The target is thioredoxin from Bacillus thuringiensis, a member of a family of small proteins that reduce disulfide bonds. The site is a glutamate-rich helix and its flanking loops, and the binder is a 126-residue nanobody. All structures here are predicted, and every effect on binding is computed from them rather than measured.

Target sequence: MKVIKFFQKPCVPCNMLEDMLNGLGVKPDESYNVKEEDGMEKAGEFGVIKTPMLILLDDNGKEVQRYQGVGQTKVREILTKRGLI

Starting nanobody: QVQLQESGGGLVQAGGSLRLSCAASGGISKFGVMAWFRQAPGKAREFAAGIFILVDRTDYEDSVKGRFTISRDNAKNTMYLQMNSLKPEDTAVYYCAAVEKFSLKRYRRPEYYDYWGKGTQVTVSS

This is the structural model for those sequences.
């Protein structure tokens, strides 16, 4: 499984998510700044229209779950399913 | 139910300016891309300007670049097209369009948009 994060700068909720992940001592498997060309292409590929976004993929790259926001319960649920916590 | 409604069209002399508005009844923040298309008499509907809602990134058809400016106001649920230095060849029905997802390769094609307004006539006299 993989966890992908989409973010942009400036973005207060994106900073809150980053702080939460740092406090847990974990990093997503991939992280994309949607203000950069490669991040914008990835956002288009995954249909990401809001940040911050976490997307959980299975081993075949199929989307299992996504969450837009900074809620601890949902973030921890995704991280647990990935095995990061 | 989403509805798009254009306004601001009319008759203007060459060199003049108009601002088109597109009001979205369900708001604009749910869209991935919004765009303006135009259709001159006897021609296909073609892309004029587009905006990626996520990051405010804009794109323009070459013949309008530098003269047209697309923008949005989320609080008013409205997208705008400021048209300056108008030419007779800008005469067309202008349509606003929207889609909830996007493709960086296909957003200039009308078939990728799910929501359309009824159009507003812009006529530029010589």
């Amino acid at each position: 499984m993989k966890v992908i994060k989409f973010f942009q700068k400036p973005c207060v909720p994106c900073n809150m998510l980053e702080d939460m992940l740092n406090g847990l001592g974990v990093k997503p498997d991939e992280s994309y700044n949607v203000k950069e060309e490669d991040g914008m292409e990835k956002a288009g590929e995954f249909g990401v229209i809001k940040t911050p976004m976490l997307i959980l993929l299975d081993d075949n790259g199929k989307e299992v779950q996504r969450y837009q926001g900074v809620g601890q319960t949902k973030v921890r649920e995704i991280l647990t399913k990935r095995g990061l916590i | 139910q989403v509805q798009l409604q254009e306004s601001g069209g009319g008759l203007v002399q060459a060199g003049g300016s108009l601002r088109l508005s597109c009001a979205a009844s369900g708001g604009i923040s749910k869209f991935g891309v919004m765009a303006w298309f135009r259709q001159a008499p006897g021609k296909a509907r073609e892309f004029a300007a587009g905006i990626f809602i996520l990051v405010d990134r804009t794109d323009y058809e070459d013949s309008v670049k530098g003269r047209f400016t697309i923008s949005r106001d989320n609080a008013k649920n409205t997208m705008y097209l400021q048209m300056n230095s108008l030419k007779p060849e800008d005469t067309a029905v202008y349509y606003c369009a929207a889609v909830e997802k996007f493709s960086l390769k296909r957003y200039r094609r009308p078939e990728y948009y799910d929501y359309w307004g009824k159009g507003t006539q812009v006529t530029v006299s010589s």

Numbering runs sequentially along each chain, without an antibody scheme. In the starting model, the binder's CDR2 lays F52, L54 and V55 over a patch formed by target V34, K35, M40, I49 and K50, while its R57 forms a salt bridge with target E37. From CDR3, F102 and L104 rest on the helix around target M40. This design is the first lead.

The predicted affinity of the K101R variant, set against the starting design, comes out about even. In CDR3, K101 has no persistent contact with the target, and arginine only grazes target I49. The change keeps the positive charge and adds little contact, and it is not adopted.

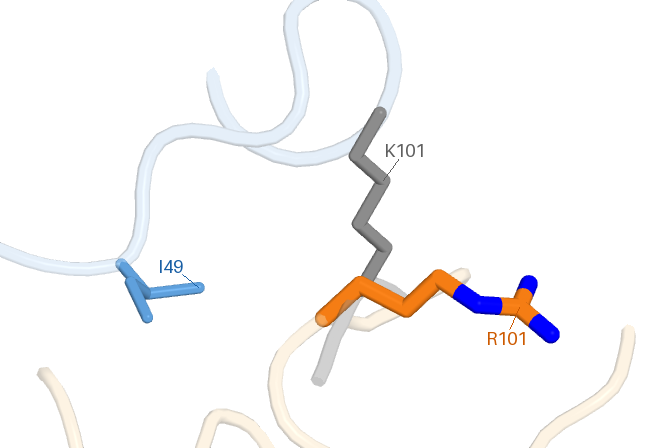
K101R beside target I49, with the old side chain gray, the new one orange and the target blue, as in all close-ups. Here and below, any dashes link polar atoms that lie close in one sampled model; the description keeps to bonds found in a majority of the models.

Modelled binding under S29R+L54S+V55I is severely impaired. In the current lead, L54 lies against target V34, I49 and K50, V55 against target V34, K35 and M40, and S29 of CDR1 just reaches target K50. The variant cannot be placed reliably, so its contacts are unknown. Replacing leucine with small, polar serine plausibly removes important hydrophobic packing, but the three changes are not separated here.

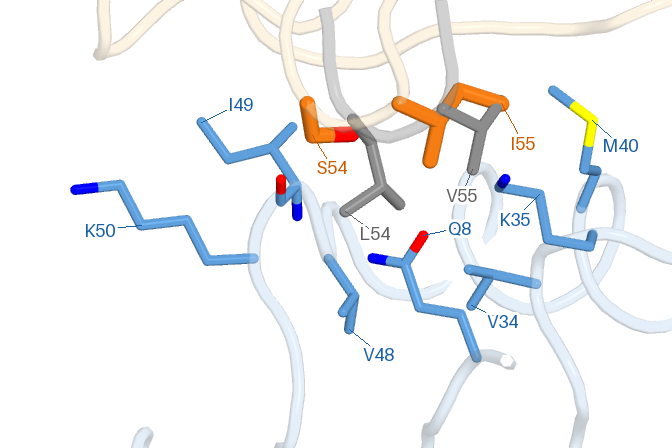
L54S and V55I with the target loops around V34 and I49, and target M40.

Calculation for Y112K gives much tighter binding, and this variant becomes the current lead. Neither tyrosine nor lysine at this CDR3 position holds a contact with the target. Elsewhere, binder L54 gains packing against target V48, and binder R57 against target M40. Binder F102 loses its packing with target M40 and A43 but forms a hydrogen bond between its backbone and that of target G44. The benefit therefore seems indirect, perhaps arising from how CDR3 settles.

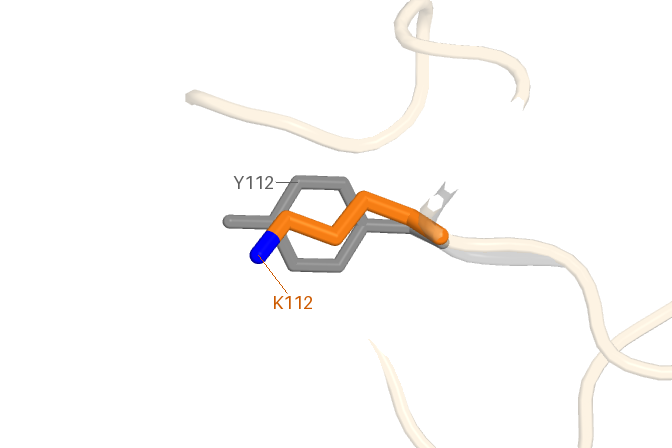
Y112K, with the old binder laid onto the new pose and no target residue close enough to draw.

R57E, compared with the current lead, is predicted to reduce affinity sharply. The CDR2 arginine pairs with target E37 and leans on target M40, whereas the variant has no dependable binding geometry. Glutamate would bring a negative charge to an acidic helix, probably turning attraction into repulsion.

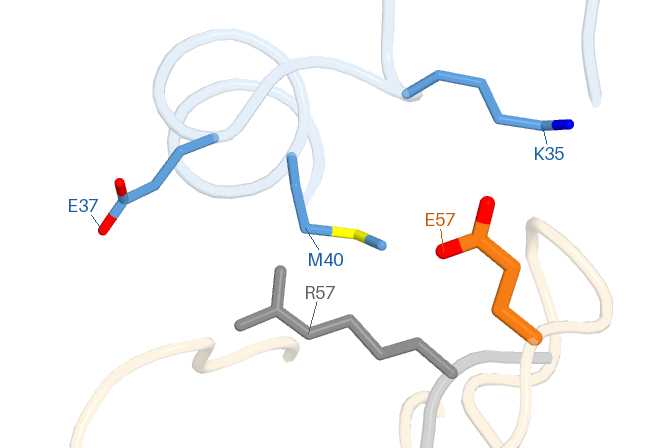
R57E with target K35, E37 and M40.

The computed affinity of the S29T variant comes out roughly level with that of the current lead, which stands. Both serine and threonine merely brush target I49, so the extra methyl group in CDR1 appears to have little to act on.

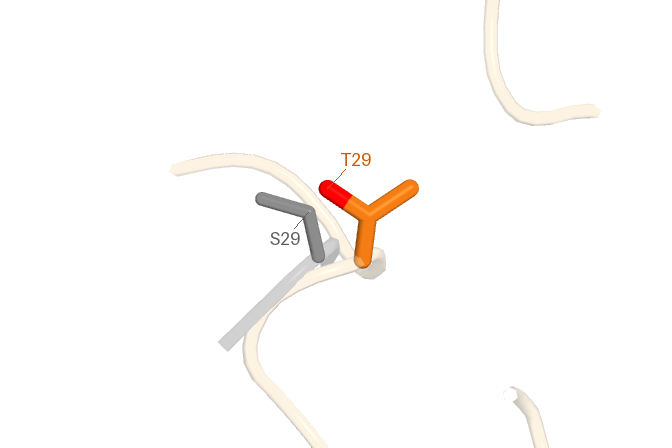
S29T, with no target residue close enough to draw.

Predicted binding under S103A is impaired. This CDR3 serine forms a hydrogen bond with target E41, while alanine, lacking the hydroxyl, scarcely meets it. Binder R57 gains a hydrogen bond to the backbone of target K35, and binder K101 gains contact with target G47, but these apparently do not make up for losing a donor to the carboxylate.

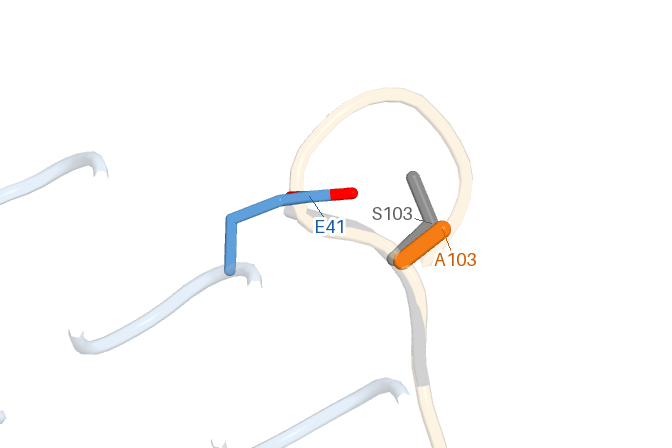
S103A with target E41.

For L104V, the calculation gives weaker binding. The CDR3 leucine spans target E37, M40 and E41. Valine retains the latter two, along with the hydrogen bond from its backbone to target E41, but no longer covers E37. Although binder F102 regains packing with target M40, the longer reach of leucine seems to matter more.

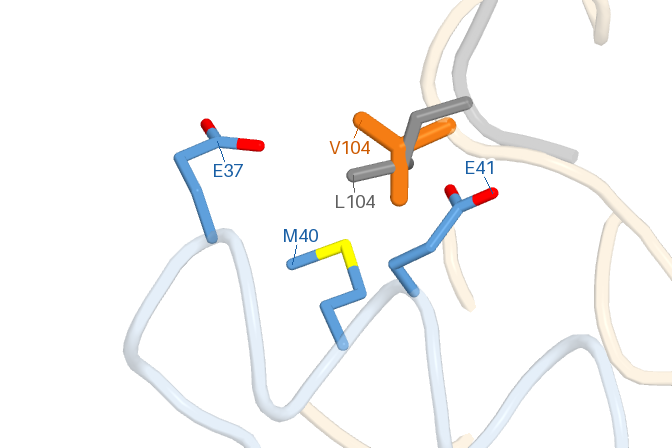
L104V with target E37, M40 and E41.

K101R, now made on the lead carrying Y112K, is predicted to leave affinity about the same. The lysine skims target residues G44 to G47. Arginine makes a hydrogen bond to the backbone of target E45 and lies against target F46, but it also approaches target R66. Repulsion between these like charges may cancel the gain, and lysine stays.

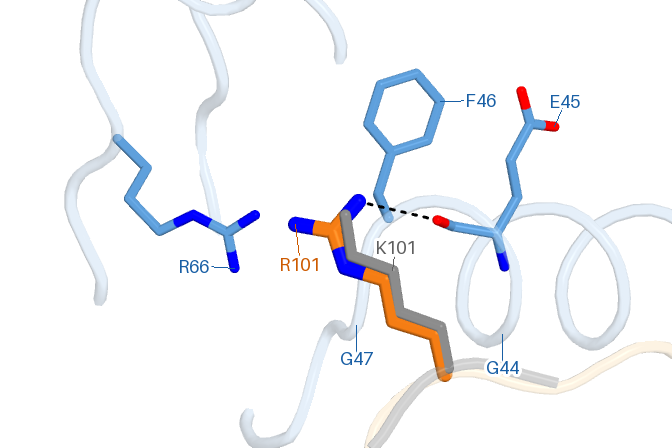
K101R with target G44 to G47 and R66.

The modelled affinity of the F102Y variant comes out ahead, making it the current lead. Like phenylalanine, tyrosine at this CDR3 position lies over target G44 and keeps the backbone hydrogen bond to it. Glycine has no side chain, which lets a ring come close to the helix. Tyrosine also packs against target M40 and forms a hydrogen bond with its backbone, suggesting that the added hydroxyl anchors a ring that already fits.

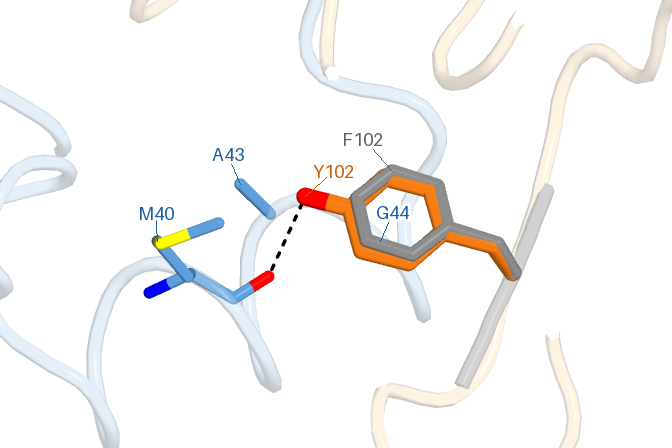
F102Y with target M40, A43 and G44.

With Y102 beside it, K101R is expected to preserve binding. The lysine already rests against target F46. Arginine adds contact with target G47 and a hydrogen bond to the backbone of target E45, again at the price of nearing target R66. The added contacts bring no clear advantage, and the current lead is retained.

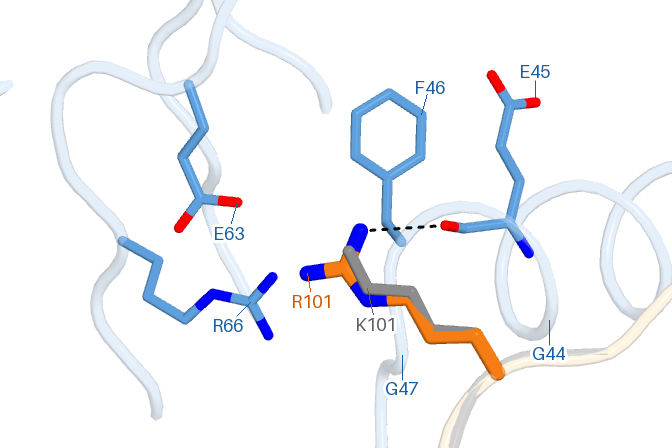
K101R with target G44 to G47, E63 and R66.

The computed result for S29H+K101Q+Y102N is far weaker binding, with no trustworthy placement on the target. In the current lead, S29 only grazes target I49, K101 meets target F46, and Y102 holds target M40 and G44. Loss of the aromatic ring is a reasonable suspect, though its effect cannot be separated from those of the other changes.

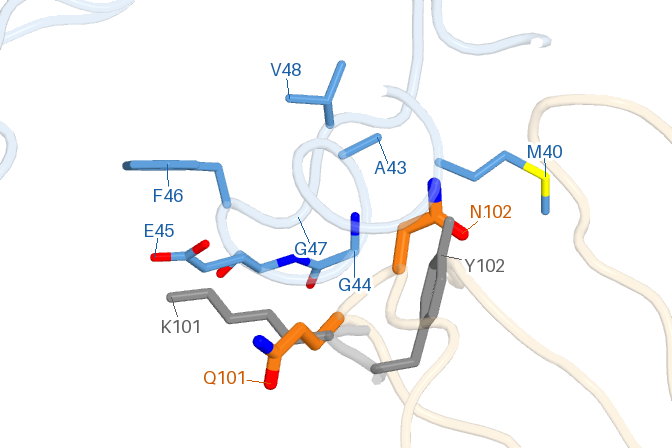
Y102N and K101Q, laid onto the earlier design's pose, with target M40 and A43 to V48.

E100V, compared with the current lead, is predicted to maintain affinity and is not carried forward. Glutamate and valine at this CDR3 position both make only glancing contact with target G47, consistent with a position that tolerates quite different side chains.

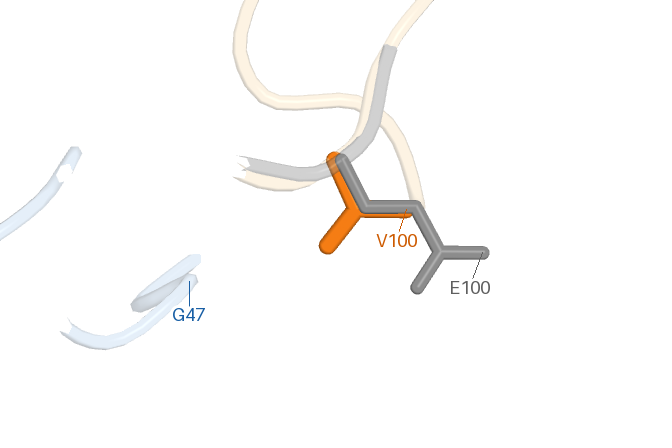
E100V with target G47.

The predicted affinity of the K30T+Y102N+L104Y variant comes out behind. In CDR1, T30 loses the faint contact of lysine with target I49. N102 still meets target M40 and bonds to the backbone of target V48, but gives up the tyrosine's hydrogen bonds and its seat on target G44. Y104 covers target E37 and M40 and bonds to the backbone of target V34, while losing target E41. CDR2 contacts also rearrange, with F52 and R57 leaving target M40 and L54 reaching it. The new bonds to the loops seem a poor exchange for the hold on the helix, although no single change can be blamed.

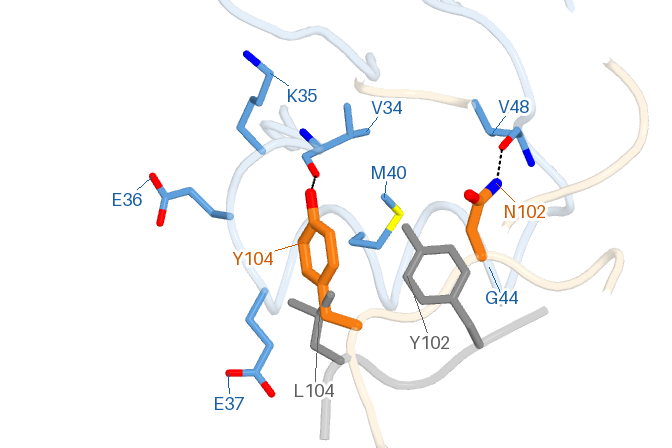
L104Y and Y102N, with the old binder laid onto the new pose, among target V34, E37, M40, G44 and V48.

Modelled binding under K30S+E100V+R106T is improved, and all three changes pass into the current lead. Binder positions 30 and 100 still only brush target I49 and G47, respectively, and position 106 in CDR3 has no lasting contact before or after. The visible gain is at binder S103, which recovers the hydrogen bond to target E41 seen in an earlier lead. An effect on loop conformation is plausible. Since E100V alone was neutral, the benefit probably requires at least one of its companions.

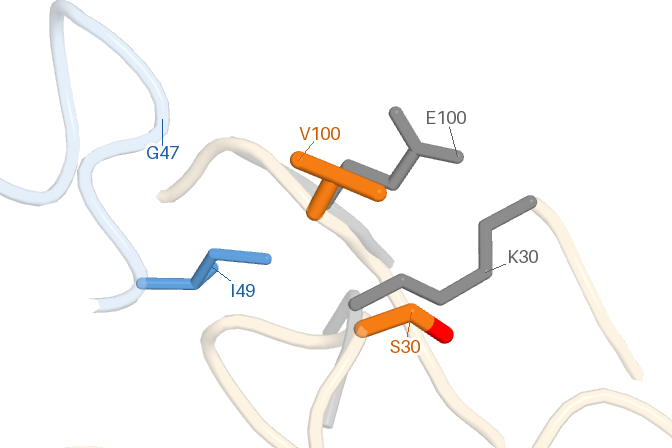
E100V and K30S with target G47 and I49.

Calculation for S29R gives essentially unaltered binding, and serine is kept. Arginine, like serine, hardly touches target I49. This tolerance suggests that the earlier loss with S29R+L54S+V55I arose in CDR2, although the two variants come from different leads.

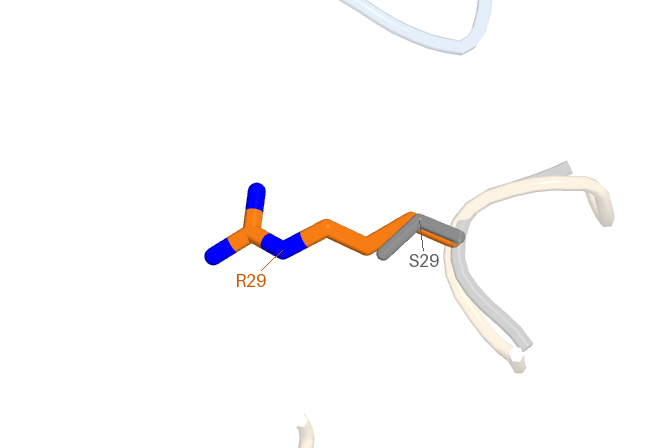
S29R, with no target residue close enough to draw.

S29F+F52V+V100S, compared with the current lead, is predicted to reduce affinity. F29 loses the marginal contact with target I49, V52 still packs against target M40, and S100 still grazes target G47. Valine may cover the methionine less fully than phenylalanine does, but the contacts do not clearly explain the loss.

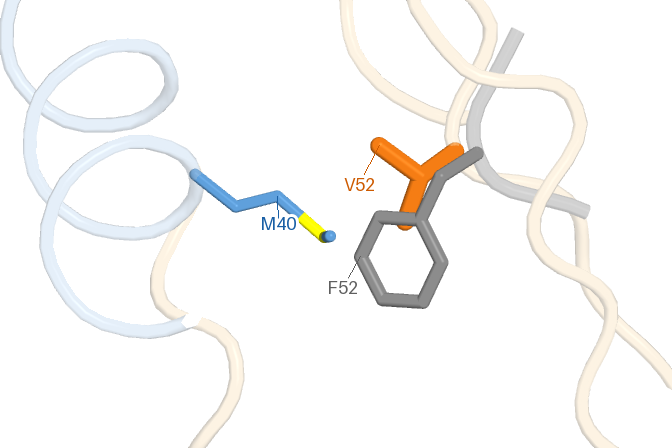
F52V with target M40.

The best design overall is thus K30S+E100V+F102Y+R106T+Y112K. It is predicted to bind far more tightly than the starting nanobody, and its interface is modelled with confidence.

Final sequence: QVQLQESGGGLVQAGGSLRLSCAASGGISSFGVMAWFRQAPGKAREFAAGIFILVDRTDYEDSVKGRFTISRDNAKNTMYLQMNSLKPEDTAVYYCAAVVKYSLKTYRRPEKYDYWGKGTQVTVSS

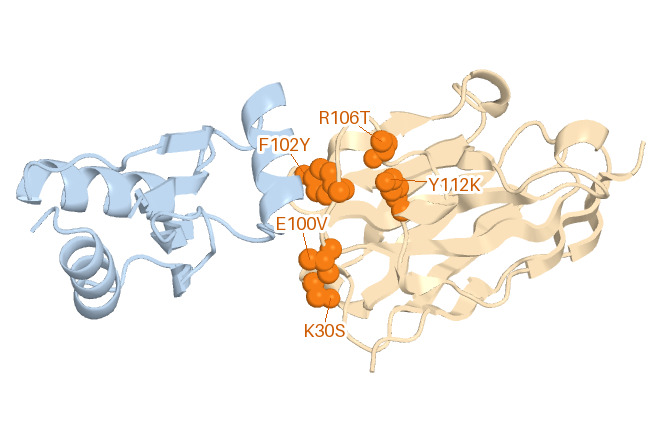
The final complex, with the target pale blue, the binder pale orange and the side chains that differ from the start as orange spheres.

The predictions favor a binder that surrounds target M40 with nonpolar surface and supplies polar partners to the nearby glutamates. In CDR2, this means hydrophobic side chains at 52, 54 and 55, covering target M40, V34 and I49, and a positive arginine at 57 for target E37. In CDR3, it means tyrosine at 102 to lie over target G44 and bond to the helix backbone, a serine hydroxyl at 103 for target E41, and leucine at 104 to span target E37 to E41. Lysine and arginine serve about equally at 101, beside target F46.

Away from this core, binder positions 29 and 100 tolerate the single changes tried, while lysine at 112 and the combination K30S+E100V+R106T are favored, apparently through indirect effects. The predictions argue against a negative charge at 57, removal of the hydroxyl at 103 and a shorter side chain at 104. With less certainty, because the changes came in groups, they also argue against smaller residues in place of binder F52, L54 or Y102.